A binder to this DMP19 family protein from Luteimonas faces a chemically mixed site, where helices and loops place aromatic and aliphatic side chains beside charged ones. It must cover the nonpolar surface without stranding polar groups away from water. All structures and binding outcomes here come from computation, not experiment.

Target sequence: MDRQSSDFDFVESLYLRGLAGRADKDLSSLPAPVRAVVTAWWAKGVIDNGGFSYLYGFPVEIDDIESAFREVGADSAANACVNYKLIVSSGRLLGSTSTGVSFKNDDLKGARLEILEECDQTIWGDENFDSLVADYIRSHWDDFSAFG

Starting nanobody, numbered sequentially along the chain: QVQLQESGGGLVQAGGSLRLSCAASGHTFFINAMGWFRQAPGKEREFVGAIRFFGDRTSYADSVKDRFTISRDNAKNTVYLEMNNLKPEDTAVYYCAASSSFRGSVSSESYYQYWGQGTQVTVSS

The two are predicted to dock like this:
Amino acid sequence: MDRQSSDFDFVESLYLRGLAGRADKDLSSLPAPVRAVVTAWWAKGVIDNGGFSYLYGFPVEIDDIESAFREVGADSAANACVNYKLIVSSGRLLGSTSTGVSFKNDDLKGARLEILEECDQTIWGDENFDSLVADYIRSHWDDFSAFG
Amino acid sequence: QVQLQESGGGLVQAGGSLRLSCAASGHTFFINAMGWFRQAPGKEREFVGAIRFFGDRTSYADSVKDRFTISRDNAKNTVYLEMNNLKPEDTAVYYCAASSSFRGSVSSESYYQYWGQGTQVTVSS
Repeated sequence: MDRQSSDFDFVESLYLRGLAGRADKDLSSLPAPVRAVVTAWWAKGVIDNGGFSYLYGFPVEIDDIESAFREVGADSAANACVNYKLIVSSGRLLGSTSTGVSFKNDDLKGARLEILEECDQTIWGDENFDSLVADYIRSHWDDFSAFG
Repeated sequence: QVQLQESGGGLVQAGGSLRLSCAASGHTFFINAMGWFRQAPGKEREFVGAIRFFGDRTSYADSVKDRFTISRDNAKNTVYLEMNNLKPEDTAVYYCAASSSFRGSVSSESYYQYWGQGTQVTVSS
């Protein structure tokens, strides 16, 4: 098993154990490194499933997701958040394109749609994401050992 | 805390139909998928089907495929299991489950962090 495959299993196992006890709690009660990992890992999963548009079906702020990506060292993912926010702020977003909610702004055609798709592709193509999060956890292990 | 409440269980004649509901309440903001499992007396709990919220993508166990349908109410965190052409072998306690993970198999019990108390379905001949 190579390091990336092992890193995914490491983080996912820890996330599943920690999320069962944390996902329904106020995130501010978690140590900052734990909050960053929970947020970043969850957001990566959401975007992998439905793109950035799917995020707007959840009561989270893209600035918090950007900060979490930055904290774990996922700078490409964080930059995609910045770019996506700029595009969305220049049009009216009503909600996620998943679960029956769609963008209201039908004039988000052409170049804007390309930039939105590029943001998604940045996340989908981030081959280092899992290892970045795993390395971050290891360097902050004192905060995570209760979940191990 | 997420709480799951099943309803709609009961007694039905073979060949009949029944619809189960599962309402999720509490801190549901991070729930990505909901699933149904069942346990007959003396057997291990088994996967029935699940729905991933993005695109309402459904998956089913082979034993219930084409007879059972899972759907979701977009305005609510409520999932339905429509069971048609019921057989005595479908008799079980049916459990609703919910997951906040986007990275795993919906057919695996370990994928789900929240579970309901179960509702009895009895199919008589």

The starting design has no reliably modelled binding pose. Mutations always refer to the binder.

Trial 1, F30W+F102Y, is predicted to be advantageous. A defined pose appears, with binder W30 in CDR1 against target W42. Binder Y102 in CDR3 lies on target W42, G45, V46 and Y54, and makes a backbone hydrogen bond to N49. Both rings plausibly help cover this nonpolar patch, though their contributions cannot be separated. This becomes the working design.

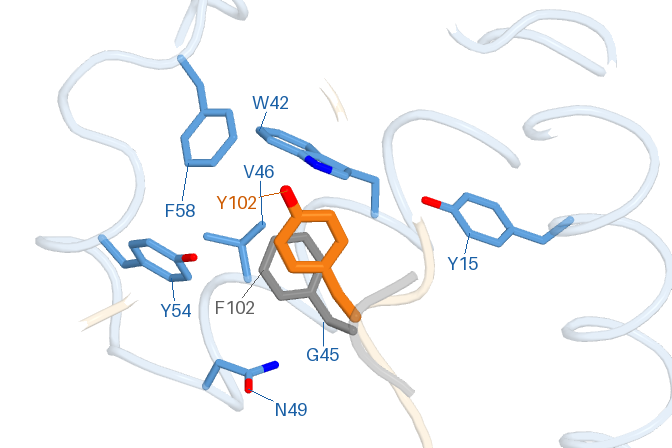
F102Y near target W42, G45, V46 and N49, with the old side chain gray, the new one orange and target residues blue. Here and below, any dashes link polar atoms that lie close in one sampled model; some don't hold up in repeat predictions, and the text doesn't count them.

Trial 2, W30G+S100R+Y102G, ranks far worse. The glycines remove both rings that touch target W42, while arginine puts a charge where serine meets target L19. Any of these could explain why the pose becomes uncertain.

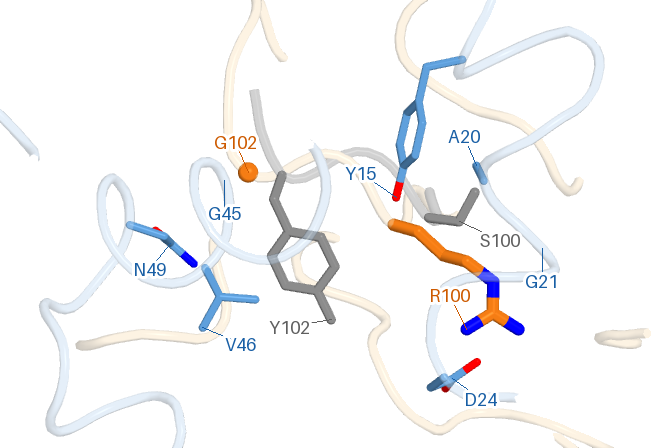
Y102G and S100R with target Y15, A20, G45 and V46.

With F54L+R103L+Y114F in trial 3, computed binding drops sharply and no dependable pose remains. Binder R103 had formed salt bridges with target D48 and D130, which leucine cannot make. That seems a likelier cause than shrinking binder F54 in CDR2, which rested on target G50 and Y54, or altering the peripheral binder Y114.

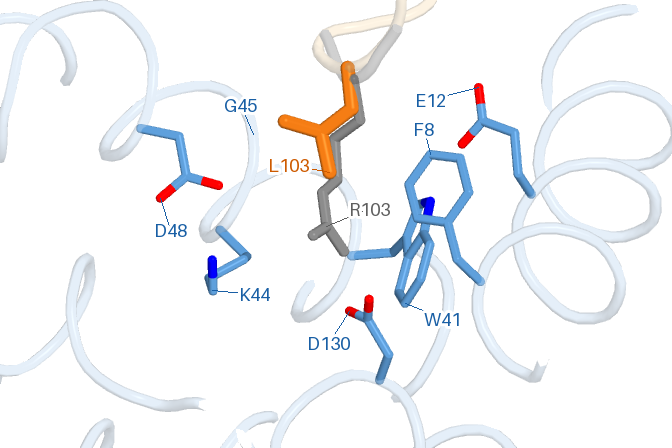
R103L overlaid on the earlier pose, with target W41, D48 and D130.

In trial 4, R52N+S101Y+Q113K, the modelled interface deteriorates severely, leaving the pose unresolved. Tyrosine replaces a small serine that hydrogen-bonded to target E12 and may be too bulky there. Lysine brings a charge to a position beside target L16, while binder R52 had only grazed target N49.

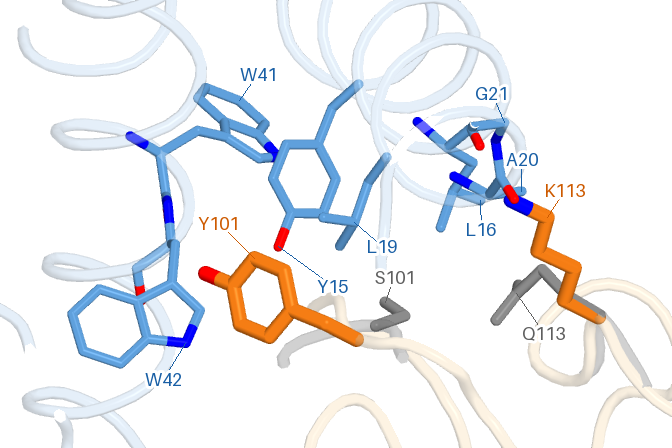
S101Y and Q113K overlaid on the earlier pose, with target Y15, L16 and L19.

Trial 5, F29W+S101N+Y102F, is predicted to be tolerated, ranking about level. Binder F102 keeps the tyrosine's contacts and adds target F58, suggesting that the hydroxyl is dispensable. Binder N101 trades the hydrogen bond to target E12 for contact with L16, and binder W29 retains target P59 but loses F58. Binder R103 also loses its salt bridge to target D48. Gains and losses may cancel, and the working design is unchanged.

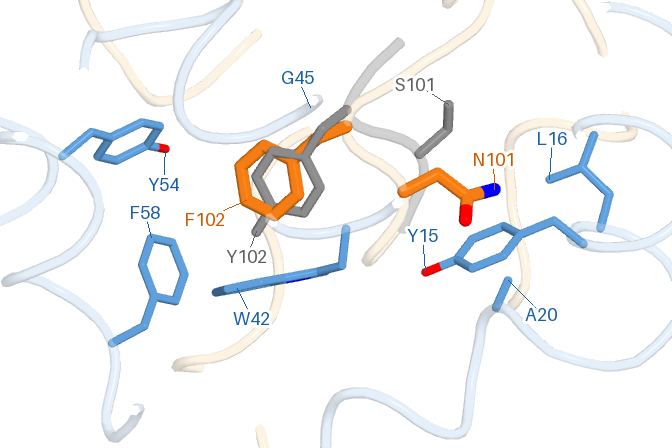
Y102F and S101N with target L16, W42, Y54 and F58.

Trial 6, F54G+Q113K+Y114G, ranks worse and yields no trustworthy pose. Glycine at binder position 54 removes the ring that met target G50 and Y54, and lysine again replaces the glutamine next to target L16. The second glycine forfeits little direct contact but could loosen CDR3.

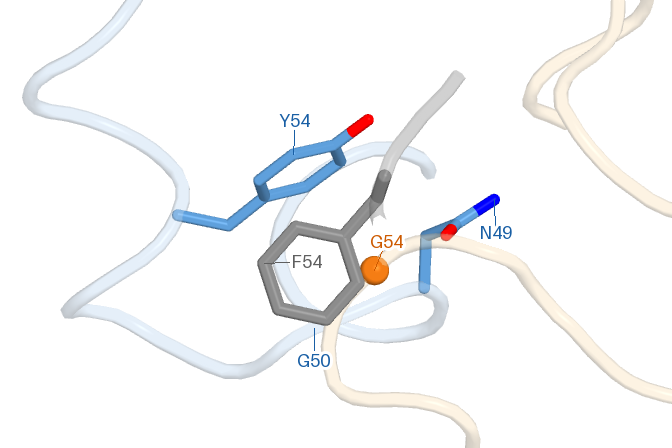
F54G with target N49, G50 and Y54.

For F54L+S100Y+Y102P in trial 7, the modelled interface improves greatly. The pose shifts, placing binder P102 against target Y15, W41 and W42, and binder L54 against target V46 and F58. In CDR1, H27 gains target G21 and R22, while F29 exchanges target F58 for K25. Binder Y100 only brushes target Y15 and L16, so the benefit may come from the overall reseating, perhaps aided by proline stiffening the loop. The result also shows that F54L, present in trial 3, is acceptable in some settings. All three mutations are carried forward.

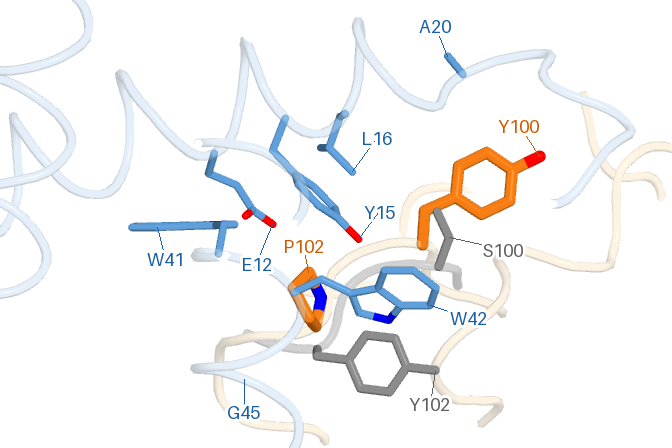
Y102P and S100Y with target Y15, L16, W41 and W42.

Computed binding goes up in trial 8, L54F+S101N+P102I. The restored binder F54 touches target W42 and Y54 as well as V46 and F58. Binder I102 sits on target W42, G45 and V46 and recovers the backbone hydrogen bond to N49, possibly because isoleucine has the amide hydrogen that proline lacks. Binder N101 gives up a hydrogen bond but lies against target E12 and L16. Binder Y100 gains contact with target L19 and a backbone hydrogen bond to Y15. Fuller packing probably outweighs the losses, and this is the new working design.

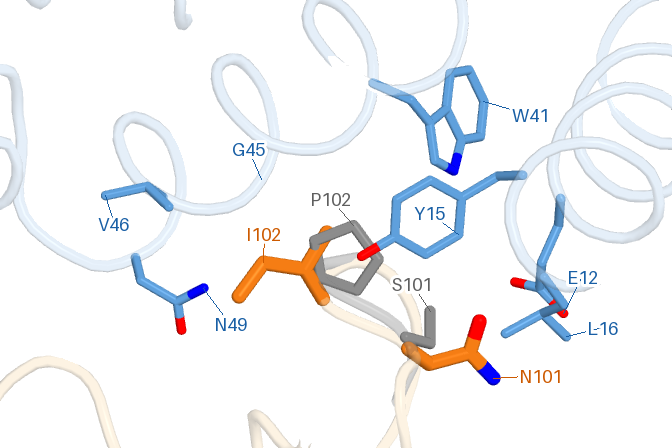
P102I and S101N with target E12, L16, G45, V46 and N49.

Trial 9, I102S+R103P, is predicted to be highly damaging. In a shifted pose, binder S102 leaves the nonpolar patch and hydrogen-bonds to target E12. Binder P103 still touches target W41, K44 and G45 but loses F8 and both salt bridges, and binder H27 lets go of target G21 and R22. One new hydrogen bond, and relief from the like charge of target K44, apparently cannot compensate.

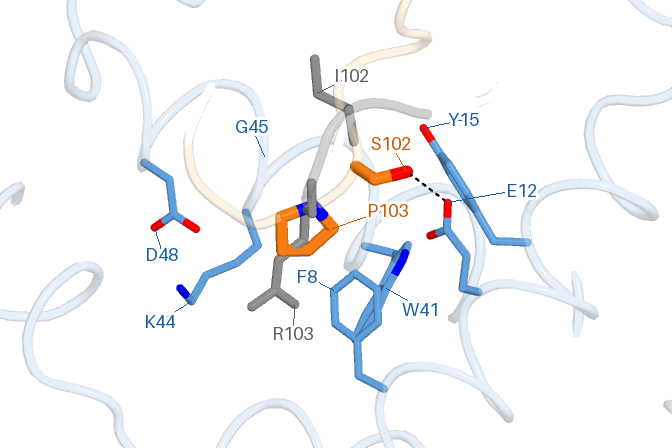
R103P and I102S with target E12, W41, K44 and D48.

Trial 10, I102L+R103N+G104P, ranks much worse, with no credible pose. Leucine preserves nonpolar character, but asparagine is short and neutral and cannot form salt bridges with target D48 and D130. Proline may also distort CDR3 where glycine sat lightly against target F8.

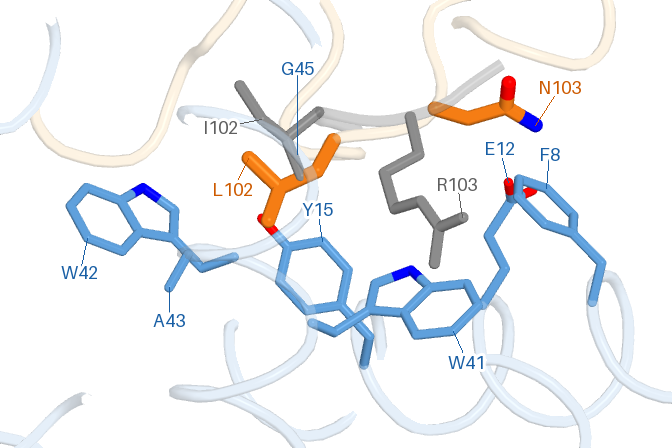
R103N and I102L overlaid on the earlier pose, with target F8, W41, W42 and G45.

Under W30M+Y100S+N101S in trial 11, computed binding falls steeply and the pose is indeterminate. Binder W30 had spanned target L19, R22, K25, L27 and W42 and hydrogen-bonded to the D24 backbone. Methionine offers neither that broad face nor the indole's donor. Both serines were present in an earlier working design, though reverting to them here may cost contact with target L16 and L19.

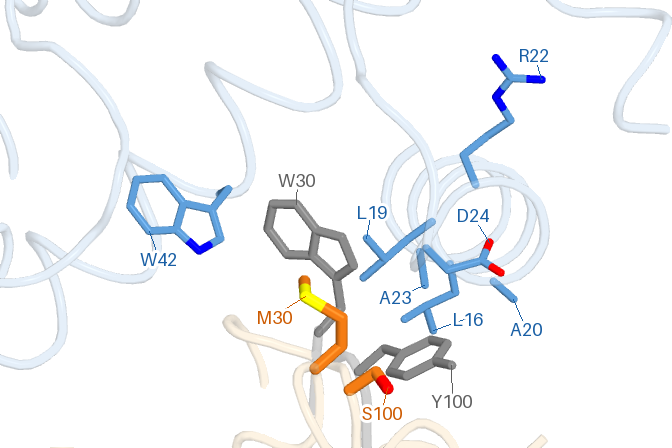
W30M and Y100S with target L19, R22, D24 and W42.

The modelled interface deteriorates badly in trial 12, W30F+Y100P+I102S, and no convincing pose emerges. Phenylalanine is aromatic but has no side-chain donor for target D24. Proline could disrupt the backbone hydrogen bond to target Y15, and serine withdraws nonpolar bulk from target W42 and V46.

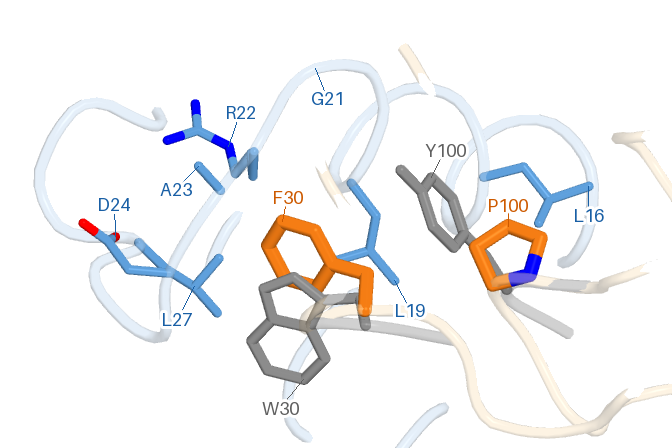
W30F and Y100P overlaid on the earlier pose, with target L19, R22, D24 and L27.

Trial 13, I102M+R103W+Q113V, is predicted to be strongly damaging, and the binder's placement becomes unclear. Tryptophan supplies bulk but no charge for target D48 and D130. Methionine and valine suit their nonpolar target neighbours, V46 and L16, in principle, so the lost arginine is the leading suspect.

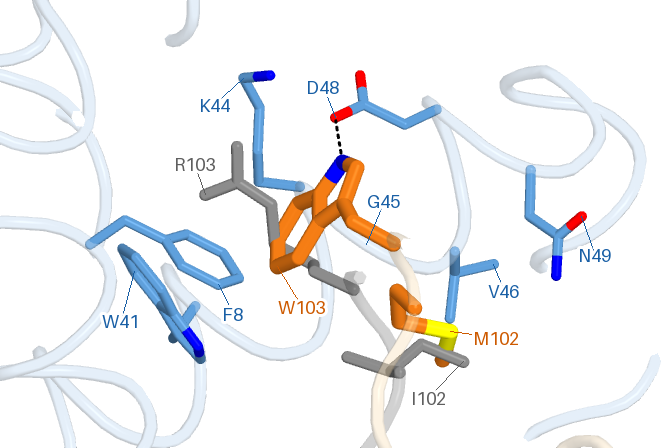
R103W and I102M with target W41, K44, V46 and D48.

With W30L+N32F+F54I, trial 14 ranks far worse and lacks a reliable pose. Two rings that touch target W42 become smaller aliphatic groups. Phenylalanine adds a ring where asparagine only skimmed target Y15 and W42, but it may crowd the interface instead of restoring that coverage.

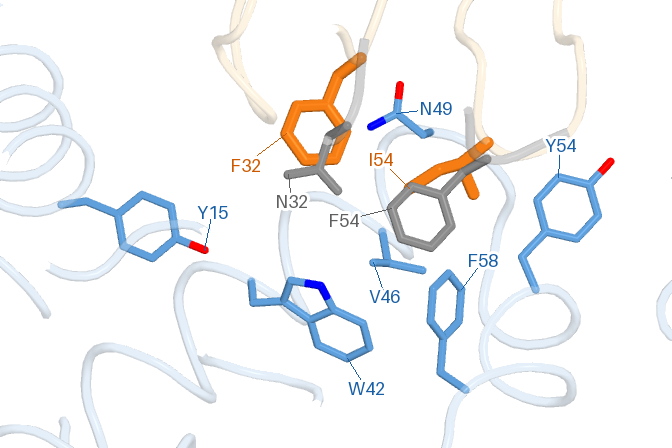
F54I and N32F with target Y15, W42, Y54 and F58.

Computed binding goes far down in trial 15, R57S+I102L+R103K, with no well-defined pose. Lysine keeps the positive charge but may not engage two aspartates as arginine's branched guanidinium does. Charge alone is not proven insufficient, however, because binder position 102 also changes and serine is probably too short to keep binder R57's hydrogen bond to the target N49 backbone.

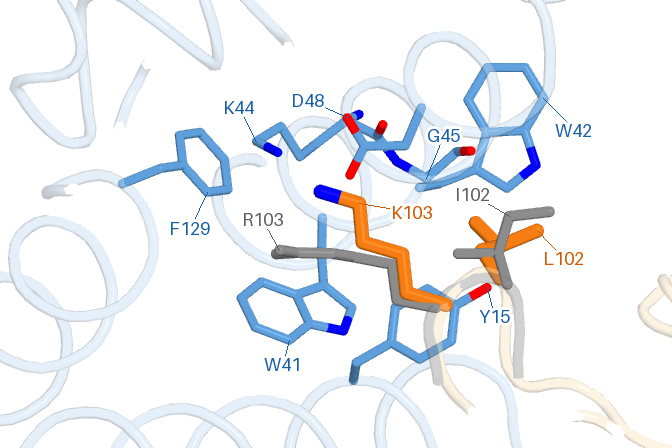
R103K and I102L overlaid on the earlier pose, with target W41, K44 and D48.

The best design overall is that of trial 8. It carries F30W+S100Y+S101N+F102I, ranks far better than the start and has a confidently predicted interface.

Its sequence: QVQLQESGGGLVQAGGSLRLSCAASGHTFWINAMGWFRQAPGKEREFVGAIRFFGDRTSYADSVKDRFTISRDNAKNTVYLEMNNLKPEDTAVYYCAASYNIRGSVSSESYYQYWGQGTQVTVSS

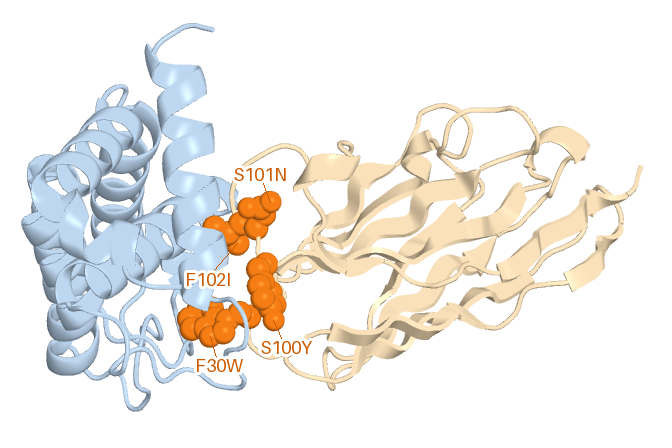
The whole final complex, with the target pale blue, the binder pale orange and side chains that differ from the start as orange spheres.

The predictions favor a binder that surrounds target W42 with nonpolar side chains and satisfies the polar groups nearby. At binder position 30 they favor tryptophan, which both packs broadly and bonds to the target D24 backbone. Binder positions 54 and 102 call for nonpolar groups, with phenylalanine and isoleucine the best pairing seen, although other residues serve at both in earlier designs. At binder position 103 they favor arginine, which lies along target F8 and W41 and pairs with D48 and D130 despite the nearby K44. Binder H27 and F29 hold the target's loops, R57 bonds to target N49, and Y100, N101 and Q113 cover the helix bearing target E12, L16 and L19.

Changes to avoid are replacing binder W30 or R103, putting glycine at 54, glycine or serine at 102, or lysine at 113. Each occurs only in lower-ranked variants, but always alongside other mutations, so these preferences remain inferences.